# Reshaping a helical minibinder against a DUF952 protein

The starting design was a 94-residue helical minibinder modelled against a bacterial DUF952 domain-containing protein. All structures and changes in binding described here were computed rather than measured.

Target sequence: MRSAMSNEPMSSDSPSIVCKIATQQQWEQMQATGKLPPAPIDVADGFIHLSTEQQVPGTLAVHFAGQSGLVVLHIRVTDIEENLRWEKSRGGELFPHLYAELPVSAVERAESVSA

Starting binder: QRRRKEYSPEFRRDMLFAAELFVELYDGNNLDDPEAYEDVLRRIVERLGGLEKARELIEGMKEYGRDRLENFPEFLRLFTQQRERLMALVAAAQ

Here is the predicted structure of the unmutated complex.
Amino acid sequence: MRSAMSNEPMSSDSPSIVCKIATQQQWEQMQATGKLPPAPIDVADGFIHLSTEQQVPGTLAVHFAGQSGLVVLHIRVTDIEENLRWEKSRGGELFPHLYAELPVSAVERAESVSA
Amino acid sequence: QRRRKEYSPEFRRDMLFAAELFVELYDGNNLDDPEAYEDVLRRIVERLGGLEKARELIEGMKEYGRDRLENFPEFLRLFTQQRERLMALVAAAQ
């Protein structure tokens, strides 16, 4: 009988990048101050809402439809993982939630997008 | 892991509305403008249907900030300052 521990995937199944969808203004403020500024939903829920790269199109469609001036911030998981939790949302899918401030140093790249 | 306090759906909806207004103050560089805080209070009163309901929300924000924002020192600082200014206006209106 095989040991399940020897066959379990290790950290290779975890994403190395998660994303924050922000406005251009929030991105500019983040660069000036060193940290992501408050967003209403993050304040209201008490954690920073993130997405996997694969989840970004759905998040844009559901929460940002019709908005221009958006930036997708690609965040190194290794810089934030101590405070990152994967929690179910309304569809039962796991989303990354950050229970700490997000420093600009964790941003690997920024990508301008149109929703 | 510490369990977070549960809040009613109504409270969460009202908190999101207030958070939107607080972020507007921050984005507009109006954090020190007394007329901006008067406008925020008026909008909360209109949305919630009265000064008493606005007072209850703004009072509940203290515990909310302590409970939910402890790991966000900058968010907590701004949230606390904005709440305190609103409470002063509520007191003056009573």
């Amino acid at each position: 009988m095989r040991s399940a521990m020897s066959n379990e995937p290790m950290s290779s199944d975890s994403p190395s990048i998660v994303c924050k969808i922000a406005t251009q203004q929030q991105w500019e403020q983040m660069q000036a101050t060193g940290k992501l500024p408050p967003a209403p939903i993050d304040v209201a829920d008490g954690f920073i809402h993130l997405s996997t790269e694969q989840q970004v199109p759905g998040t844009l469609a559901v929460h940002f439809a019709g908005q221009s001036g958006l930036v997708v911030l690609h965040i190194r998981v290794t810089d934030i993982e101590e405070n990152l939790r994967w929690e179910k949302s309304r569809g039962g899918e796991l989303f990354p939630h950050l229970y700490a401030e997000l420093p600009v140093s964790a941003v690997e790249r920024a990508e301008s997008v149109s929703a | 892991q510490r369990r977070r306090k549960e809040y009613s759906p109504e409270f969460r909806r009202d908190m999101l509305f207030a958070a939107e207004l607080f972020v507007e103050l921050y984005d507009g560089n109006n954090l020190d403008d007394p007329e901006a805080y008067e406008d925020v209070l008026r909008r909360i009163v209109e949305r919630l249907g009265g000064l008493e309901k606005a007072r209850e929300l703004i009072e509940g924000m203290k515990e909310y900030g302590r409970d939910r924002l402890e790991n966000f020192p900058e968010f907590l600082r701004l949230f606390t300052q904005q709440r305190e200014r609103l409470m002063a206006l509520v007191a003056a209106a009573q």

The binder's first helix lay across the target's proline-rich stretch, P37 to P40, and the short helix running from P40 to D45. Its third helix reached the end of that segment, while the following loop and fourth helix met the target around E101. Each mutant was made from, and compared with, the best design so far, called the reference.

## Along the first helix

With R4K, the predicted interface was about as good as that of the reference, so the starting design was retained. Neither arginine nor lysine held a steady target contact from this position in the binder's opening loop, and the exchange preserved the positive charge.

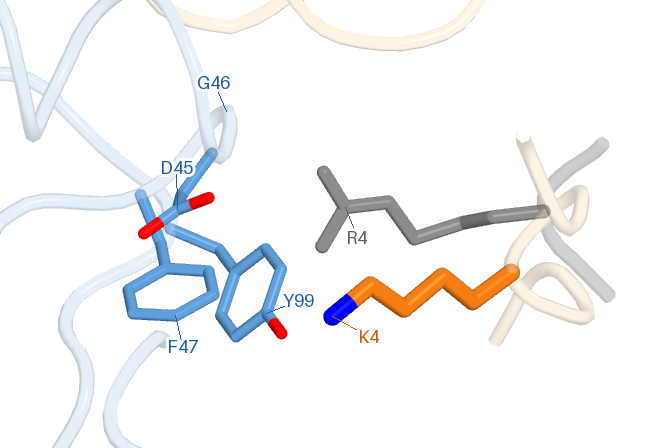
R4K beside target D45, F47 and Y99, with the old side chain gray, the new one orange and target residues blue. Here and below, any dashes link polar atoms that lie close in one sampled model; a bond that most other predictions lack is treated as absent in the text.

Upon mutation Y26L, the complex was predicted to form far less readily. The tyrosine had rested against target Q29, P37 and P38, whereas the mutant could not be placed reliably. Aromatic rings stack well on proline, and the shorter, branched leucine probably could not supply that flat surface.

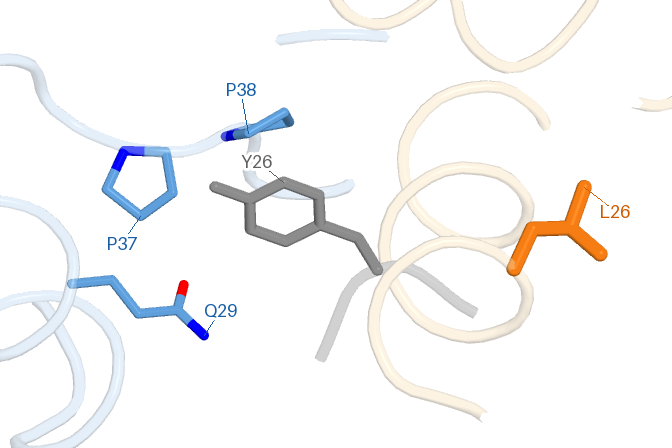
Y26L overlaid on the reference pose, with target Q29, P37 and P38.

R12K + L16E was predicted to weaken binding. Lysine preserved the salt bridge to target D45, and glutamate still lay against target P40, I41 and A44, although binder V23 lost touch with target A39. A charge on that nonpolar patch was the likelier cost, but neither mutation was tested alone.

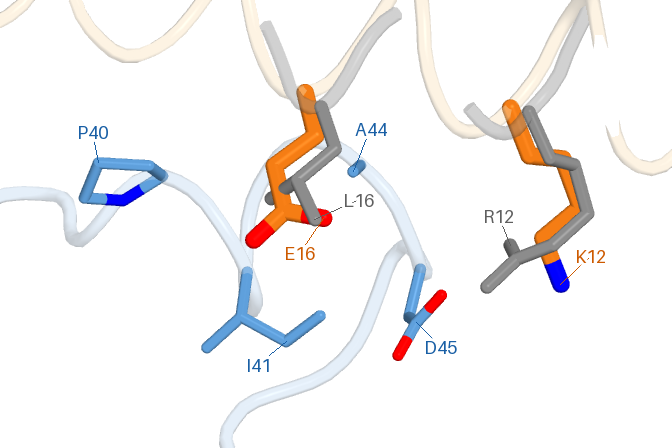
R12K + L16E with target P40, I41, A44 and D45.

## Around the target's prolines and E101

Given L31F + F75R, predicted binding rose sharply, and this mutant became the reference. Binder position 31 had no lasting target contact before or after. At position 75, phenylalanine had packed against target P37 and P38, while arginine instead lay along target E101 and formed a salt bridge with it. Binder N71 also gained contact with target Y99, while binder M15 and P73 lost their packing. The new charge pair plausibly explained the gain, though a contribution from L31F could not be excluded.

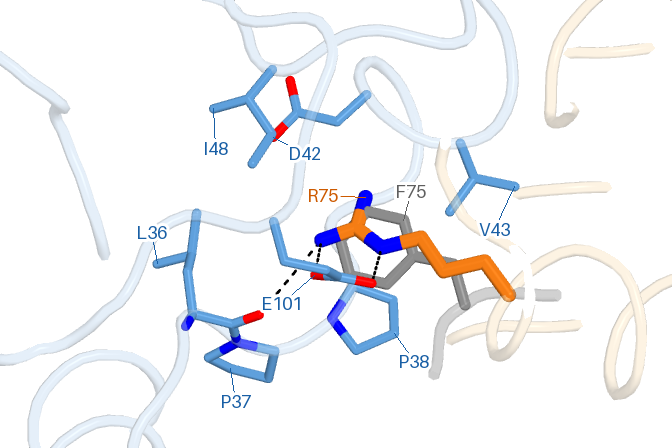
F75R among target L36, P37, P38 and E101.

As a result of V23M, much predicted affinity was lost. Methionine touched target P38 and P40 just as valine had, and binder F72 lost contact with target G46. These small differences did not explain so large a drop; perhaps the longer side chain crowded a closely fitting site.

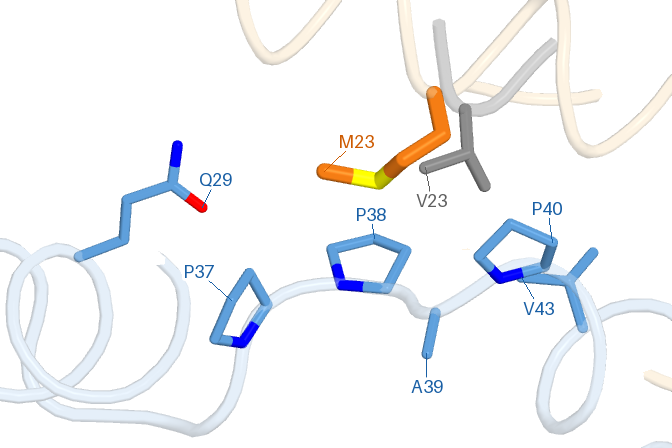
V23M facing target P37, P38, A39 and P40.

The modelled interface of R12L + Y26S was far poorer than that of the reference. Binder R12 had only grazed target D45, and binder Y26 had covered target P38. The mutant found no dependable binding position. Loss of the ring was the stronger suspect in light of Y26L, although the effects were not separated.

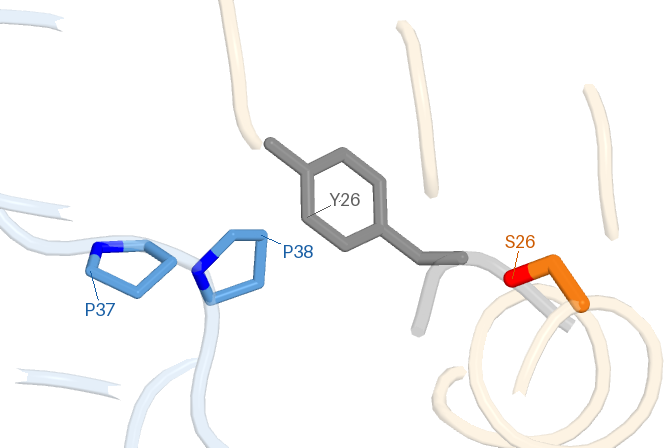
Y26S superimposed on the reference pose, beside target P37 and P38.

## The third helix and the interface margins

With R66Q, the complex was expected to form more readily, and the mutation was carried forward. Neither side chain made steady contact with the target from this site in the binder's third helix, so the contacts offered no explanation.

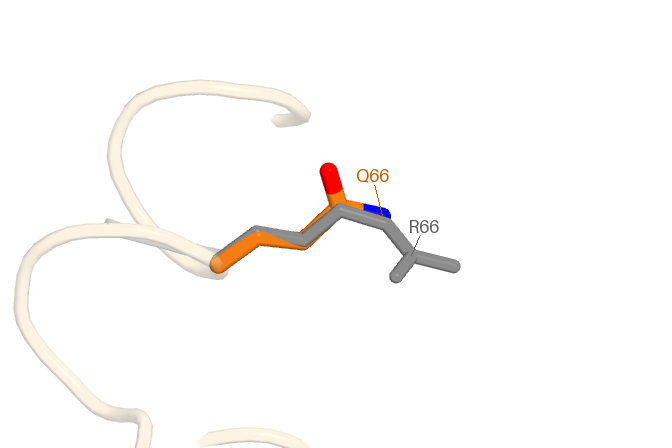
R66Q, with no target residue near enough to be drawn.

D27Y + R75K was predicted to weaken binding greatly. Aspartate had only brushed target Q25 and Q29, whereas tyrosine packed against target Q25, Q26 and P37 and hydrogen-bonded to the backbone of P38. Lysine kept the salt bridge to target E101 and touched P38, but lacked arginine's packing against E101 and its hydrogen bond to the backbone of target L36. Arginine's broad guanidinium group may have been hard to replace, or the bulky tyrosine may have fitted poorly despite its new contacts.

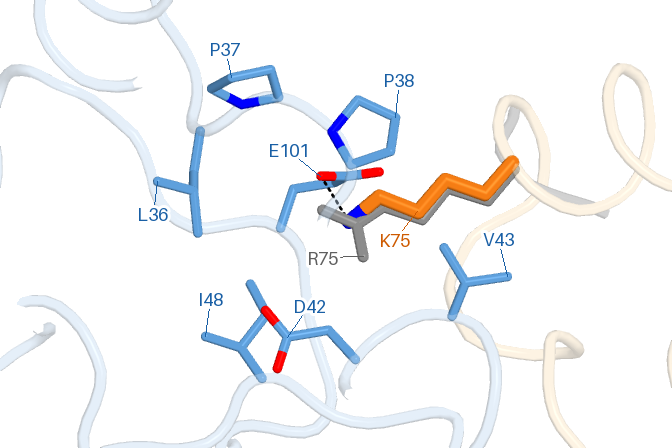
R75K with target L36, P38, D42 and E101.

Given A19E + R68P, computed binding dropped steeply. Binder A19 had nestled against target P40 and V43, while binder R68 had skimmed target A44, D45 and G46. No convincing arrangement of the complex emerged afterward. Either mutation could have been responsible: glutamate brought bulk and charge to a nonpolar site, and proline, lacking a backbone amide hydrogen, may have disturbed the third helix.

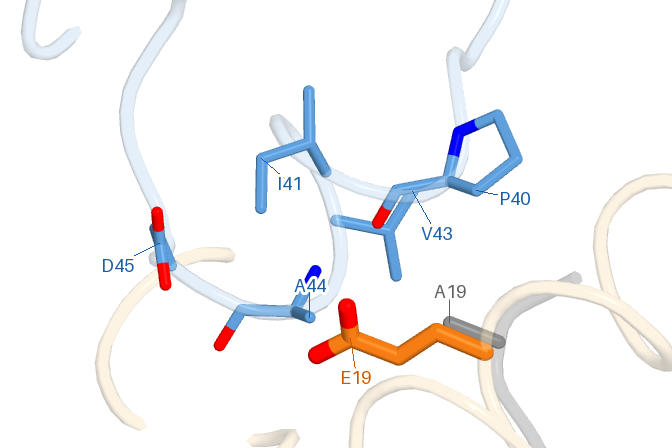
A19E laid onto the reference pose, near target P40, V43 and A44.

## The two ends of the first helix and the loop after the third

As a result of R12Y + D27M, predicted affinity was gained, making this mutant the reference. Binder R12 had by then no steady target contact, but tyrosine packed against target A44 and D45 and hydrogen-bonded to D45. Methionine turned aspartate's glancing contacts with target Q25 and Q29 into fuller packing and also reached P37. Both ends of the helix thus appeared better seated, though this mutant alone could not apportion the credit.

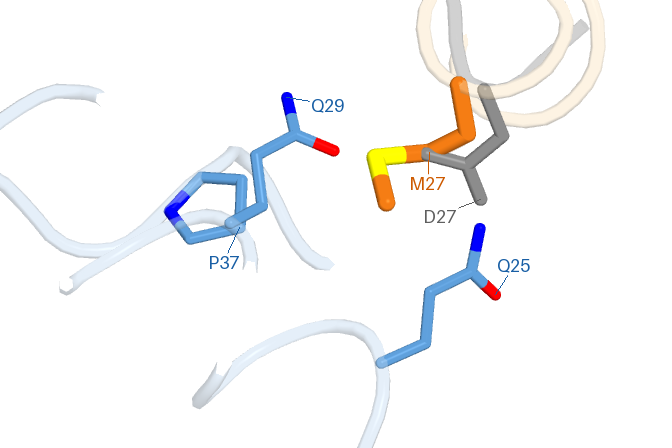
D27M beside target Q25, Q29 and P37.

For Y12R + F72L, the predicted interface was much worse than that of the reference. Arginine traded tyrosine's packing and hydrogen bond for a salt bridge to target D45. Binder F72 had spanned two target loops, G46 to I48 and Y99 to E101, but leucine reached only A100 and E101. Losing the broad ring probably added to any cost at position 12.

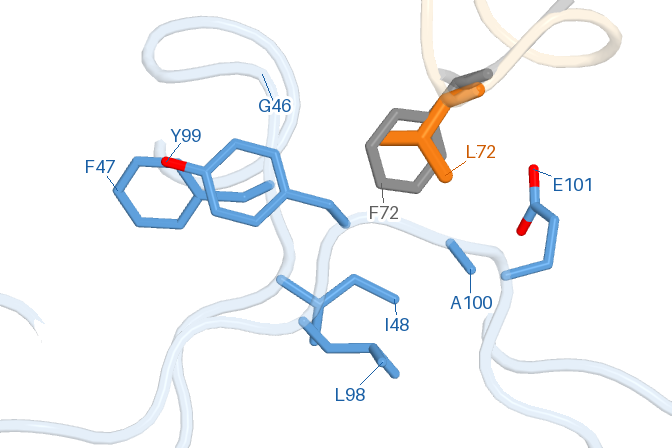
F72L with target G46 to I48 and L98 to E101.

Upon M27L + L69E, the modelled complex formed far less readily. Binder M27 had touched target Q25, Q29 and P37, and binder L69 had leaned on target V43; the mutant's placement was too uncertain to assign contacts. Setting a carboxylate against valine seemed more disruptive than exchanging one hydrophobic residue for another, but this remained an inference.

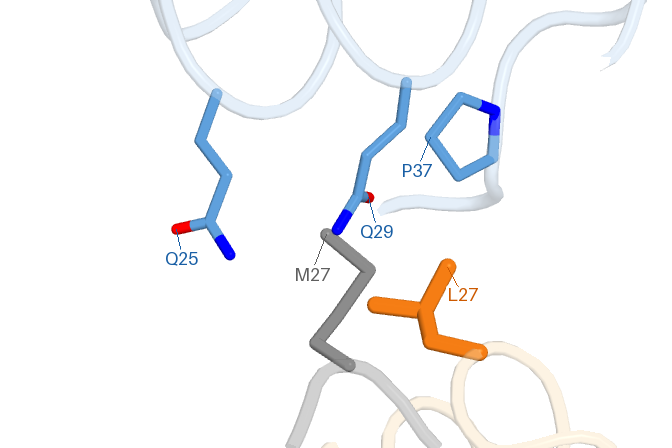
M27L overlaid on the reference pose, with target Q25, Q29 and P37.

## Facing the target's two helices

Y12V + L16F was predicted to weaken binding. Valine gave up the tyrosine's contacts with target A44 and D45, while phenylalanine met the same target residues as leucine, P40, I41 and A44. Binder E74 also came close to the like-charged target E101. The lost tyrosine contacts offered the simplest explanation, leaving the effect of L16F unresolved.

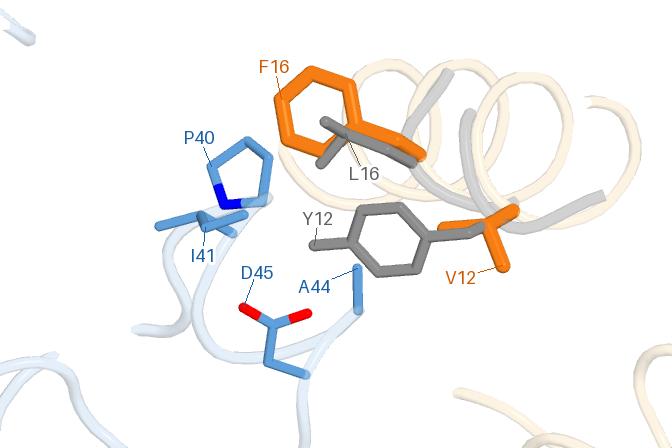
Y12V + L16F facing target P40, I41, A44 and D45.

Given L16P + V23N, predicted binding fell markedly. Proline lost leucine's packing against target P40, I41 and A44. Asparagine scarcely reached target P38 and P40, where valine had covered both, along with A39. The binder shifted, and its Y12 lost the hydrogen bond to target D45 and the packing against A44. A distorted helix and a polar amide facing prolines could each have contributed.

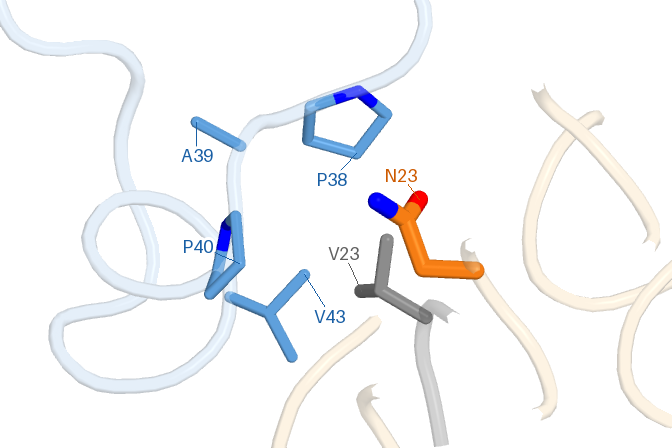
V23N near target P38, A39, P40 and V43.

As a result of M27V, predicted affinity was neither appreciably gained nor lost, and the reference kept methionine. Valine made only faint contact with target Q25 and Q29 and no longer reached P37. Methionine's extra packing therefore seemed to matter little, suggesting that tyrosine had supplied much of the benefit of R12Y + D27M.

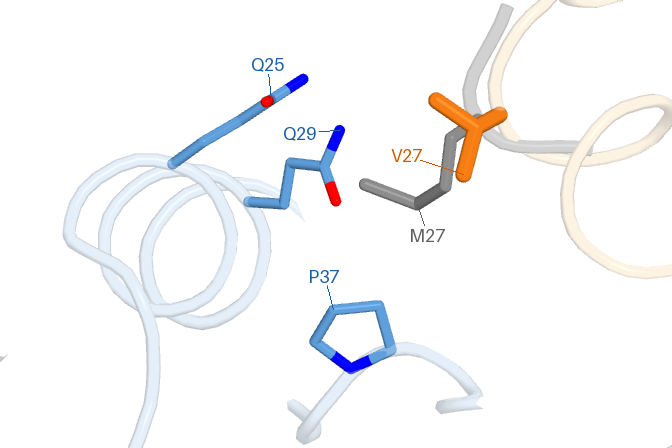
M27V with target Q25, Q29 and P37.

With Y12S, the computed interface was worse than that of the reference. Serine retained a hydroxyl group but made no steady target contact, losing both the packing against target A44 and D45 and the hydrogen bond to D45. This single mutation supported the view that tyrosine's ring provided both contact surface and the reach its hydroxyl needed.

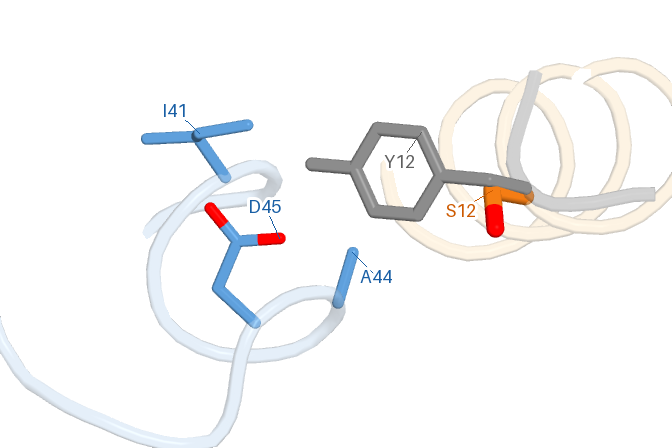
Y12S beside target I41, A44 and D45.

## The interface as a whole

The best design overall carried R12Y + D27M + L31F + R66Q + F75R and was predicted to bind far better than the starting design, in a confidently modelled complex.

Final binder: QRRRKEYSPEFYRDMLFAAELFVELYMGNNFDDPEAYEDVLRRIVERLGGLEKARELIEGMKEYGQDRLENFPERLRLFTQQRERLMALVAAAQ

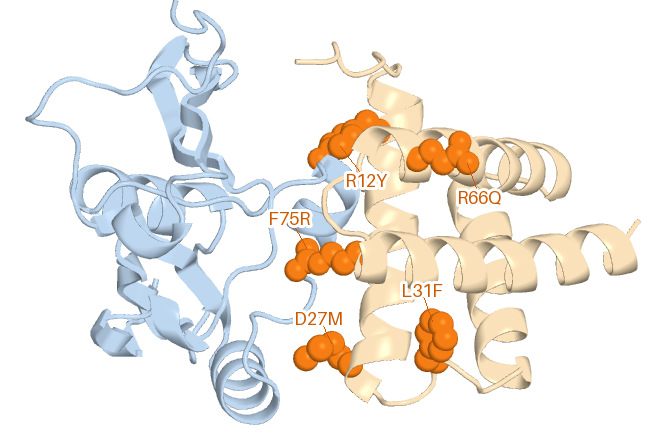
The final complex, with the target pale blue, the binder pale orange and side chains that differ from the start shown as orange spheres.

The predictions favored a continuous binder helix presenting a nonpolar face to target P38 through A44: leucine at position 16, compact side chains at 19 and 23, and an aromatic ring at 26. Binder L69 and F79 added hydrophobic cover for target V43, while binder F72 bridged two target loops. Around this core, the favored designs paired the target's acidic residues with side chains that also packed against them, tyrosine at 12 for D45 and arginine at 75 for E101. Binder positions 4 and 27 tolerated lysine and valine, respectively, and glutamine was preferred to arginine at 66 for reasons the contacts did not reveal.

The predictions argued against shrinking the binder's aromatic residues at 12, 26 and 72, lengthening the side chain at 23, placing charged or polar groups against the nonpolar core, and putting proline into the contacting helices. The preferences at 12, 23 and 26 were the best supported of these, because single mutations isolated them.